Biochemist: A glycine at the tip of a Gly-Gly tail marks this site. The target is a MoaD/ThiS family protein from Anaerolineaceae: MDTIHIKVEFSGLSRILAGANDMQLSISPHETYTDVIRHVAEKYPTLIGNVIDKNKNSLFPSNIFSRDGKTVVQPEQMNDIPRDGETLILLSLLAGG

The starting antibody Fv, numbered sequentially along each chain, is: VH: QVQLQESGPGLVKPSETLSLTCTVSGGSSLLYKDSWIRQPPGKGLEWIGYIHVNGSIFYNPSLKSRVTISVDTSKKQFSLKLSSVTAADTAVYYCARTLFLSADEPEVIWGQGTMVTVSS VL: QSALTQPASVSGSPGQSITISCTGTSSDPEFFELLSWYQQHPGKAPKFMIYDVSKRASGVSNRFSGSKSGNTASLTISGLQAEDEADYYCSSPADTSTLAFGGGTKLTVL

This is the structural model for those sequences.
């Protein structure tokens, strides 16, 4: 089986703009976290301009991927391949003070 | 349990640099942002800026030319420098941490605040 | 640039309900969905009360509720008590990177 299956959960601004709680995503075993951004932007174009940049290849700086709610995908890790079965939370760090 | 404590000089001369440190103790959250907020006596709250756990820093545009926020992860501290102060910078300065306990459930913990007076 | 407008003061009697408003002039209604409310007693740090317009922070009494209509958010305090006398601030992102506080509302319990 060559396909990686991940879940992308939306939180904060990304949930509001997507109008959804999450999406299931199947990607090739060569696709990276940067490619996940493109897939998310293709399904939820309303995220472009506030959460995802216009080139569909990066998050605006107030937004992150959290892996399984436990770690942060750092900028230097964006070319890493996601793990099969991973949950990514697209978190907009704007809430609160 | 996360606790925050501001420290630094309470009196700063005009034209000098205000320098404060916030020490964070307790807690183990991996998803947070750290903020500086101020409140002039008898007035409202004004955010100064914040730093995300990913290292990105954002400033209030009205202060951006004079403000620097920095982090010392090994000491569990984040700091504020505000240059070229005037009497208008006299305020209580608060640090705060926003914790993202779950995808949709933030919590904001404030320090007790420290009064900084700018006086000639 | 987003500004948040609050009345300078409101008052009520013990046992009554009162409402404090927070009106945005924001061009981006999506950020208003992330509005928070803080309570501040004299000489103390603010306390986080409400987030995402209507969700209560941990440990906050159900006497406090939030809502919005259009660009106006409301904090409602039911069963008003003397200890509710405080300053109340709304806060919302102004854009993807900046935050705004309202000017604050002094609640007096008569």
């Amino acid at each position: 089986m060559d396909t990686i299956h991940i879940k992308v959960e939306f939180s904060g601004l990304s949930r509001i703009l997507a109008g959804a709680n999450d999406m299931q995503l199947s990607i090739s075993p060569h696709e990276t976290y940067t490619d996940v951004i493109r897939h998310v932007a293709e399904k939820y174009p309303t995220l472009i301009g506030n959460v995802i940049d216009k080139n569909k290849n990066s998050l605006f700086p107030s937004n992150i991927f959290s892996r399984d709610g436990k770690t942060v995908v750092q900028p230097e890790q964006m070319n890493d391949i996601p793990r099969d079965g991973e949950t990514l939370i697209l978190l907009s760090l704007l809430a609160g003070g | 349990q996360v606790q925050l404590q501001e420290s630094g000089p309470g009196l700063v001369k005009p034209s000098e640099t205000l320098s404060l440190t916030c020490t964070v103790s307790g807690g183990s959250s991996l998803l947070y942002k750290d903020s500086w907020i101020r409140q002039p006596p008898g007035k409202g709250l004004e955010w100064i800026g914040y730093i995300h756990v990913n290292g990105s820093i954002f400033y209030n545009p009205s202060l951006k030319s004079r403000v620097t926020i920095s982090v010392d992860t090994s000491k569990k501290q984040f700091s504020l420098k505000l240059s070229s102060v005037t009497a208008a910078d006299t305020a209580v300065y608060y640090c705060a941490r926003t914790l993202f306990l779950s995808a949709d459930e933030p919590e904001v913990i404030w320090g007790q605040g420290t009064m900084v007076t700018v006086s000639s | 640039q987003s500004a948040l407008t609050q009345p300078a003061s409101v008052s009520g009697s013990p046992g009554q309900s009162i409402t404090i408003s927070c009106t945005g002039t924001s061009s981006d209604p999506e950020f208003f969905e992330l509005l928070s409310w803080y309570q501040q007693h004299p000489g103390k740090a603010p306390k986080f009360m409400i987030y995402d317009v209507s969700k209560r922070a941990s440990g906050v009494s159900n006497r406090f509720s939030g809502s919005k209509s259009g660009n106006t958010a409301s904090l409602t305090i039911s069963g008003l008590q003397a200890e509710d006398e405080a300053d109340y601030y709304c806060s919302s992102p102004a854009d993807t990177s900046t935050l705004a506080f309202g000017g604050g509302t002094k609640l007096t319990v008569l």

Structural biologist: These structures and outcomes are model predictions, and experiments might disagree.

Biochemist: The first step combines heavy-chain H52K, A103S and D104S. H52 touches target S62 and L93, A103 touches S11 and I89, and D104 bonds to S11 and R15. What is the expected effect?

Structural biologist: Diminished binding. K52 adds a hydrogen bond to L93's backbone, but both serines largely disengage and the R15 salt bridge disappears. Blame can't be apportioned.

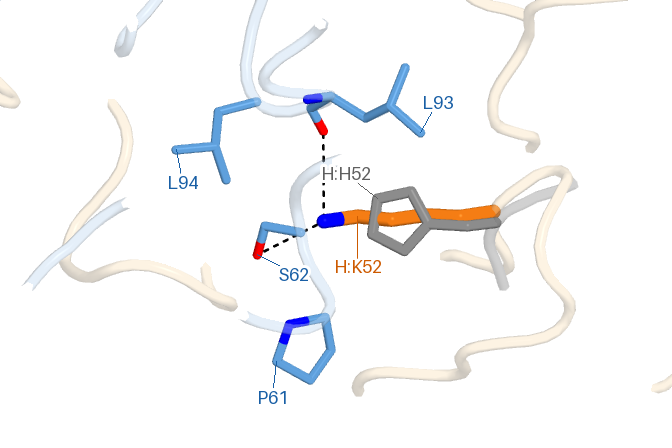
Heavy-chain H52K beside target P61, S62, L93 and L94, with the old side chain gray, the new orange and target residues blue. The close-ups each come from a single predicted structure, whose polar contacts are dashed; the text counts only contacts that most of the models share.

Biochemist: Heavy-chain V53 in CDR-H2 grazes target V72. Would V53I be preferred?

Structural biologist: Neither is predicted to bind better. Isoleucine still only grazes V72, so valine stays.

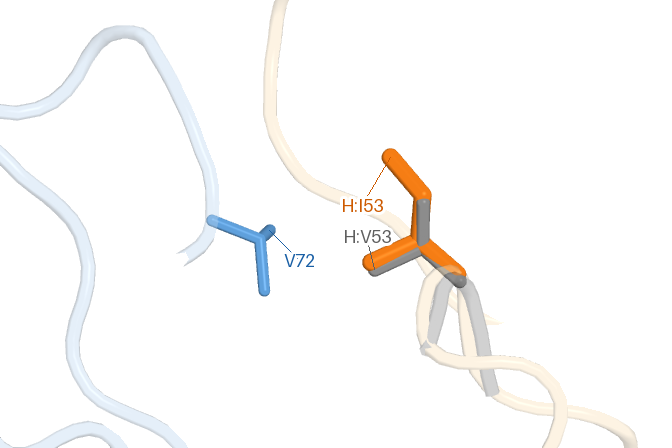
Heavy-chain V53I near target V72.

Biochemist: Light-chain E30 in CDR-L1 rests against target L17. How does binding shift with E30F?

Structural biologist: It shows no predicted shift. The ring adds target L13 and N50, but lost heavy-chain packing against I89 and G96 may offset that. E30 remains.

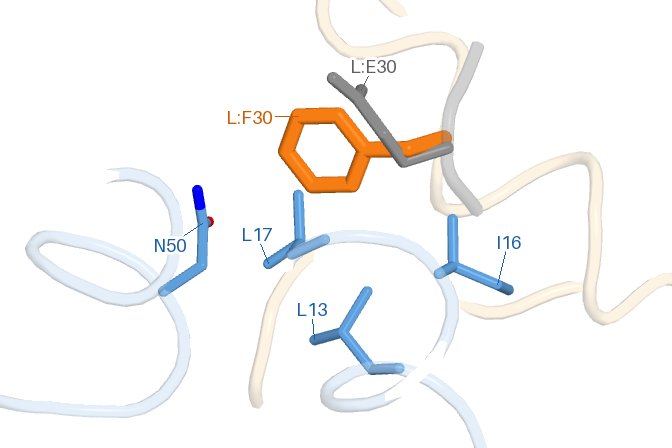
Light-chain E30F among target L13, I16, L17 and N50.

Biochemist: Heavy-chain F100 covers target L91 and L93, light-chain F31 covers L13 and L94, and light-chain T96 meets N50 and S62. Would F100M, F31S and T96L strengthen the grip?

Structural biologist: No, the predicted grip is far weaker, with no reliable placement of the antibody. Removing both rings from those leucines may be too costly, though T96L could contribute.

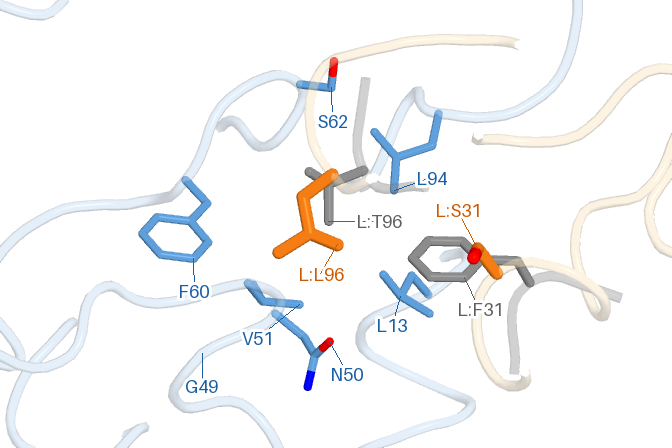
Light-chain T96L and F31S near target L13, N50, S62 and L94.

Biochemist: Next are heavy-chain S56F and F58L, with light-chain S91G. F58 lies against target P61, S56 brushes it, and S91 brushes G96. What should we expect?

Structural biologist: No expected effect, so none is kept. G91 disengages, L58 leaves P61 and F56 settles against it, perhaps substituting for the lost ring.

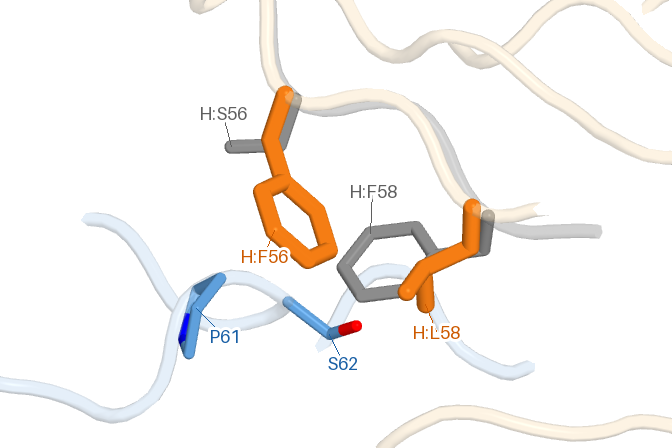
Heavy-chain F58L and S56F beside target P61 and S62.

Biochemist: Heavy-chain P106 in CDR-H3 contacts A95 in the target's tail. Is P106I preferable?

Structural biologist: Yes, it is predicted to bind better and becomes the working design. Isoleucine keeps that contact, while heavy-chain D104 loses its hydrogen bond to target S11. The contacts don't explain the gain; replacing proline may relax the loop.

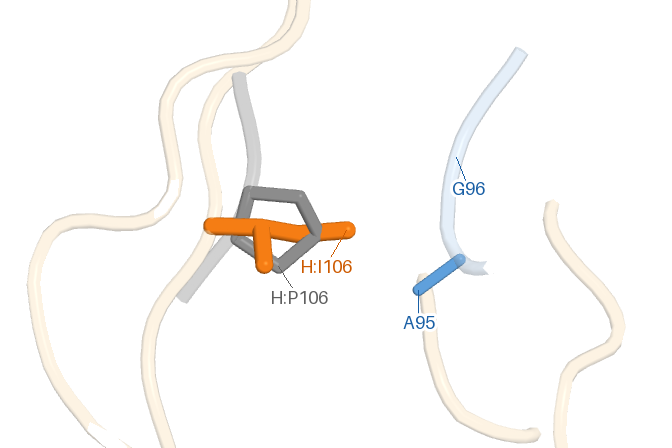
Heavy-chain P106I beside target A95 and G96.

Biochemist: Heavy-chain S102 skims target S11. Does S102Y shift binding?

Structural biologist: Not in the prediction. Hydrogen bonds rearrange elsewhere, but tyrosine finds no lasting partner. Serine stays.

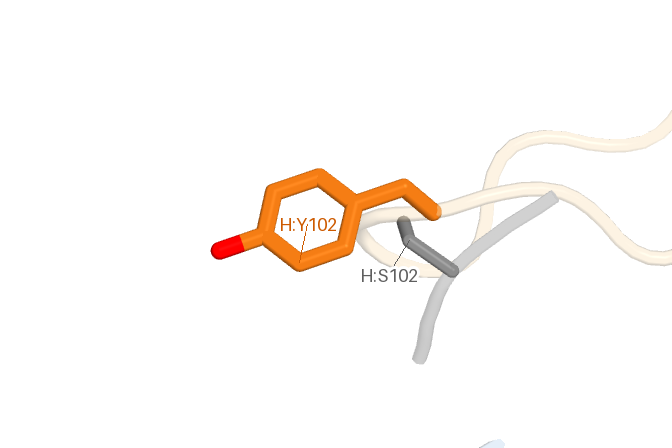
Heavy-chain S102Y, with no target residue close enough to draw.

Biochemist: Would heavy-chain N54L, F100M and D104S tighten the hold? N54 touches target I64, F100 covers L91 and L93, and D104 now only brushes R15.

Structural biologist: Yes, modelled binding strengthens, and all three carry forward. L54 spans I64, V72 and Q74, M100 retains both leucines, and S104 disengages. The broader nonpolar contact looks helpful, but this step can't establish that.

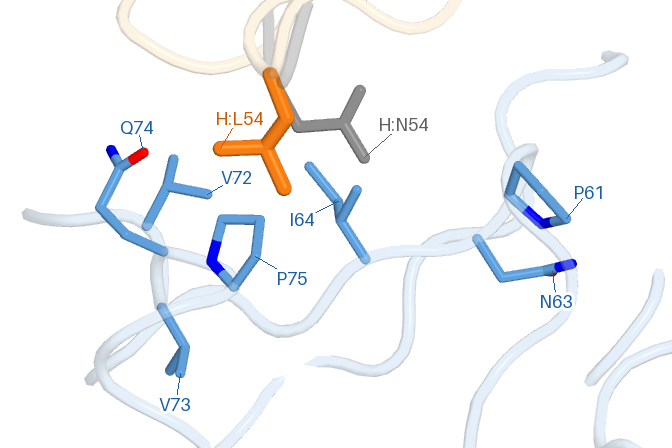
Heavy-chain N54L near target I64, V72 and Q74.

Biochemist: What is expected from heavy-chain L54N, reverting the leucine on that patch?

Structural biologist: Weaker predicted binding, so leucine stays. Asparagine keeps target I64 and bonds to P61's backbone, but loses V72 and Q74, while heavy-chain H52 loses its own P61 bond. This isolates leucine's benefit, probably from covering exposed hydrophobic surface.

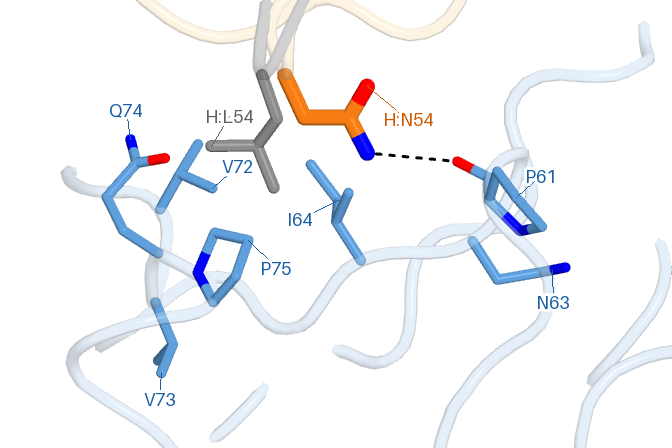
Heavy-chain L54N near target P61, I64, V72 and Q74.

Biochemist: Light-chain L34 nestles against target G12, L13 and I16. Would L34Y beat the working design?

Structural biologist: No, the working design is predicted to bind far better. The variant has no trustworthy binding arrangement; tyrosine is probably too bulky for this spot.

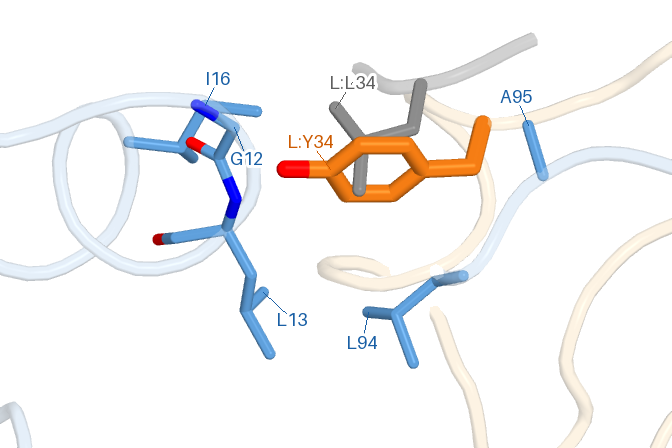
Light-chain L34Y beside target G12, L13 and I16.

Biochemist: Light-chain E30 now touches target I16 and L17. Which way does E30D move binding?

Structural biologist: Neither way, as modelled. Aspartate keeps both contacts, suggesting length matters little here. Glutamate stays.

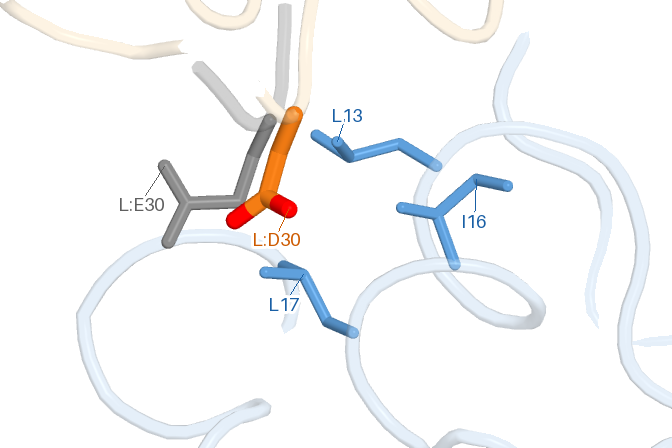
Light-chain E30D near target I16 and L17.

Biochemist: Do heavy-chain L54Y and F58L, with light-chain L99I, improve the grip? L54 covers target I64, V72 and Q74, F58 meets P61 and S62, and L99 grazes L94.

Structural biologist: No, the computed grip weakens greatly. I99 sits closer against L94, but Y54 loses I64 and L58 loses P61. Unlike the earlier F58L combination, there is no F56 to compensate, which may matter.

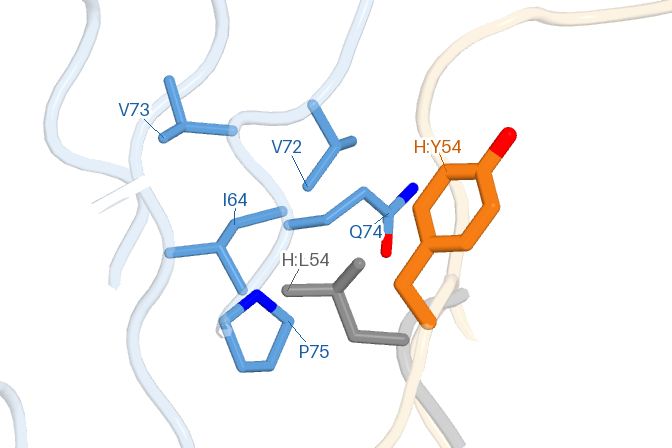
Heavy-chain L54Y near target I64, V72 and Q74.

Biochemist: Heavy-chain M100 lies across target L91 and L93. What effect should M100F have?

Structural biologist: It is expected to enhance binding, and we keep it. Phenylalanine meets the same leucines, perhaps more snugly with its rigid ring, and heavy-chain S35 gains a hydrogen bond to target G97's backbone. The earlier combination apparently improved despite methionine.

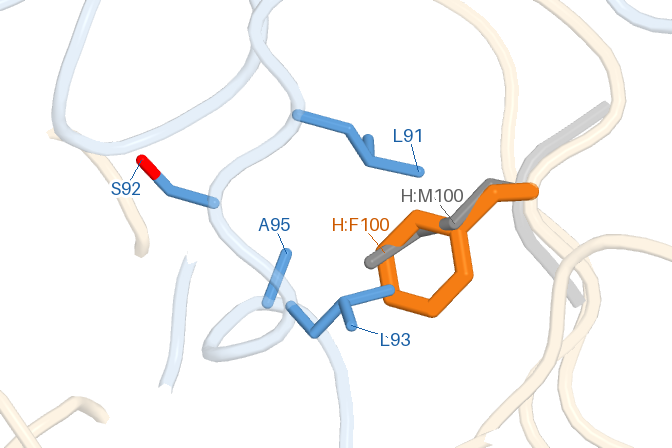
Heavy-chain M100F against target L91 and L93.

Biochemist: Heavy-chain L31 in CDR-H1 touches target S66 and L91. Would L31N be favored?

Structural biologist: Yes, predicted binding is better, and it joins the working design. Asparagine retains L91 and hydrogen-bonds to S66, whose hydroxyl plausibly suits an amide. Neighboring heavy-chain L30 also gains target G69, T71 and V72.

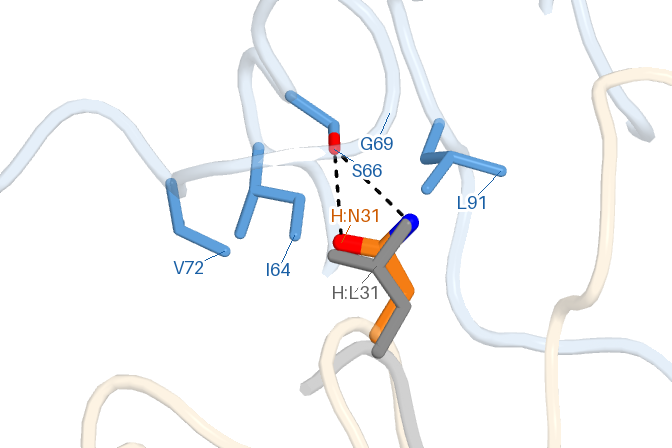
Heavy-chain L31N near target S66, V72 and L91.

Biochemist: How does binding shift with heavy-chain K33A, H52P and F100Y? K33 bonds to the target backbone at L94 and A95, H52 at P61, and both touch L93. F100 covers L91 and L93.

Structural biologist: Downward, in the prediction. Y100 adds a bond to L94's backbone, but those from K33 and H52 vanish, as does heavy-chain S35's to G97. Those losses probably outweigh the gain, though no mutation is isolated.

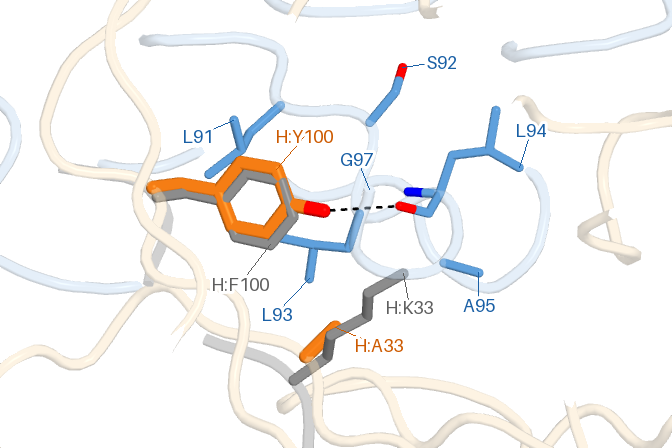
Heavy-chain F100Y and K33A near target L91, L93, L94 and A95.

Biochemist: Heavy-chain F58 rests on target P61 and S62. Would F58I strengthen the hold?

Structural biologist: No, the modelled hold weakens, so F58 stays. Isoleucine only skims P61, and heavy-chain L30 loses its recent gains. Aromatic faces stack well on proline, which fits the leucine variants too.

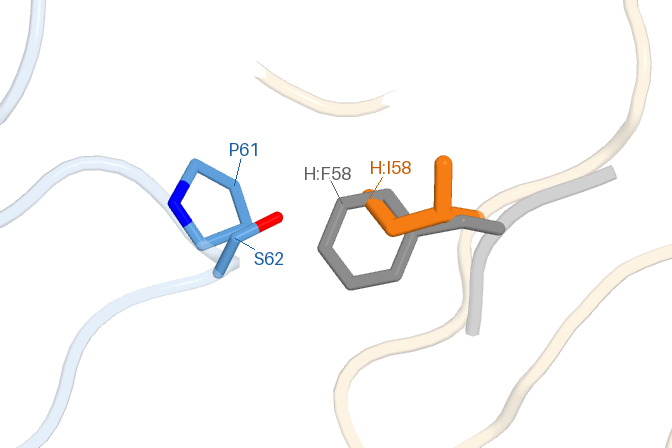
Heavy-chain F58I beside target P61 and S62.

Biochemist: Take heavy-chain Y50D with light-chain E30N and T98I. Y50 brushes target S62, L93 and L94, E30 touches I16 and L17, and T98 brushes L94. What is expected?

Structural biologist: Essentially unchanged binding, so none is adopted. D50 and I98 give up marginal contacts, while N30 keeps both partners, suggesting the charge there is dispensable.

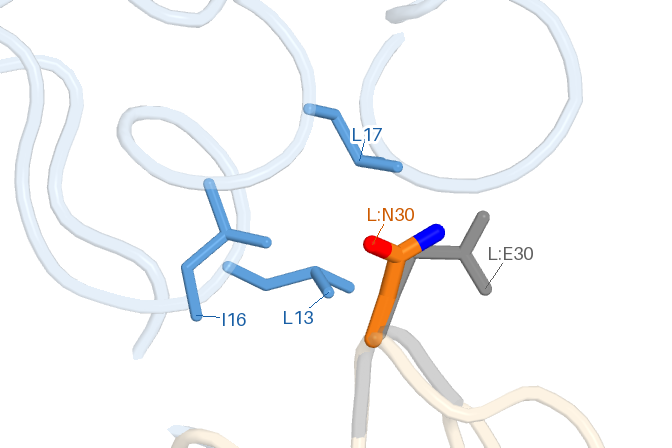
Light-chain E30N near target I16 and L17.

Biochemist: Which design comes out best?

Structural biologist: The one carrying heavy-chain L31N, N54L, D104S and P106I, predicted to bind far better than the start: VH: QVQLQESGPGLVKPSETLSLTCTVSGGSSLNYKDSWIRQPPGKGLEWIGYIHVLGSIFYNPSLKSRVTISVDTSKKQFSLKLSSVTAADTAVYYCARTLFLSASEIEVIWGQGTMVTVSS VL: QSALTQPASVSGSPGQSITISCTGTSSDPEFFELLSWYQQHPGKAPKFMIYDVSKRASGVSNRFSGSKSGNTASLTISGLQAEDEADYYCSSPADTSTLAFGGGTKLTVL

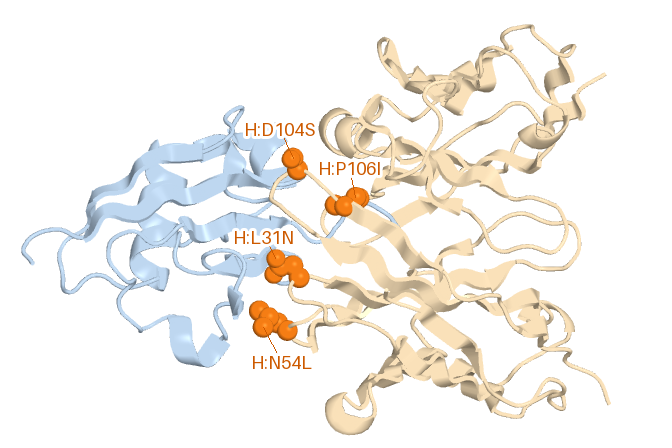
The final complex, with the target pale blue, the binder pale orange and changed side chains as orange spheres.

Biochemist: What does this target want from a binder?

Structural biologist: The predictions favor nonpolar cover for its hydrophobic patches: heavy-chain L54 on target I64 and V72, F100 on L91 and L93, F58 on P61, and I106 on A95, with light-chain L34 against G12, L13 and I16. They also favor polar partners, with heavy-chain N31 bonding to target S66. Heavy-chain K33 and S35 and light-chain Y38 hold the tail's backbone, although their individual contributions are untested.

Light-chain position 30 tolerates varied side chains. The predictions argue against tyrosine at light-chain 34, asparagine at heavy-chain 54, leaving target P61 without an aromatic partner, and stripping several anchoring contacts at once.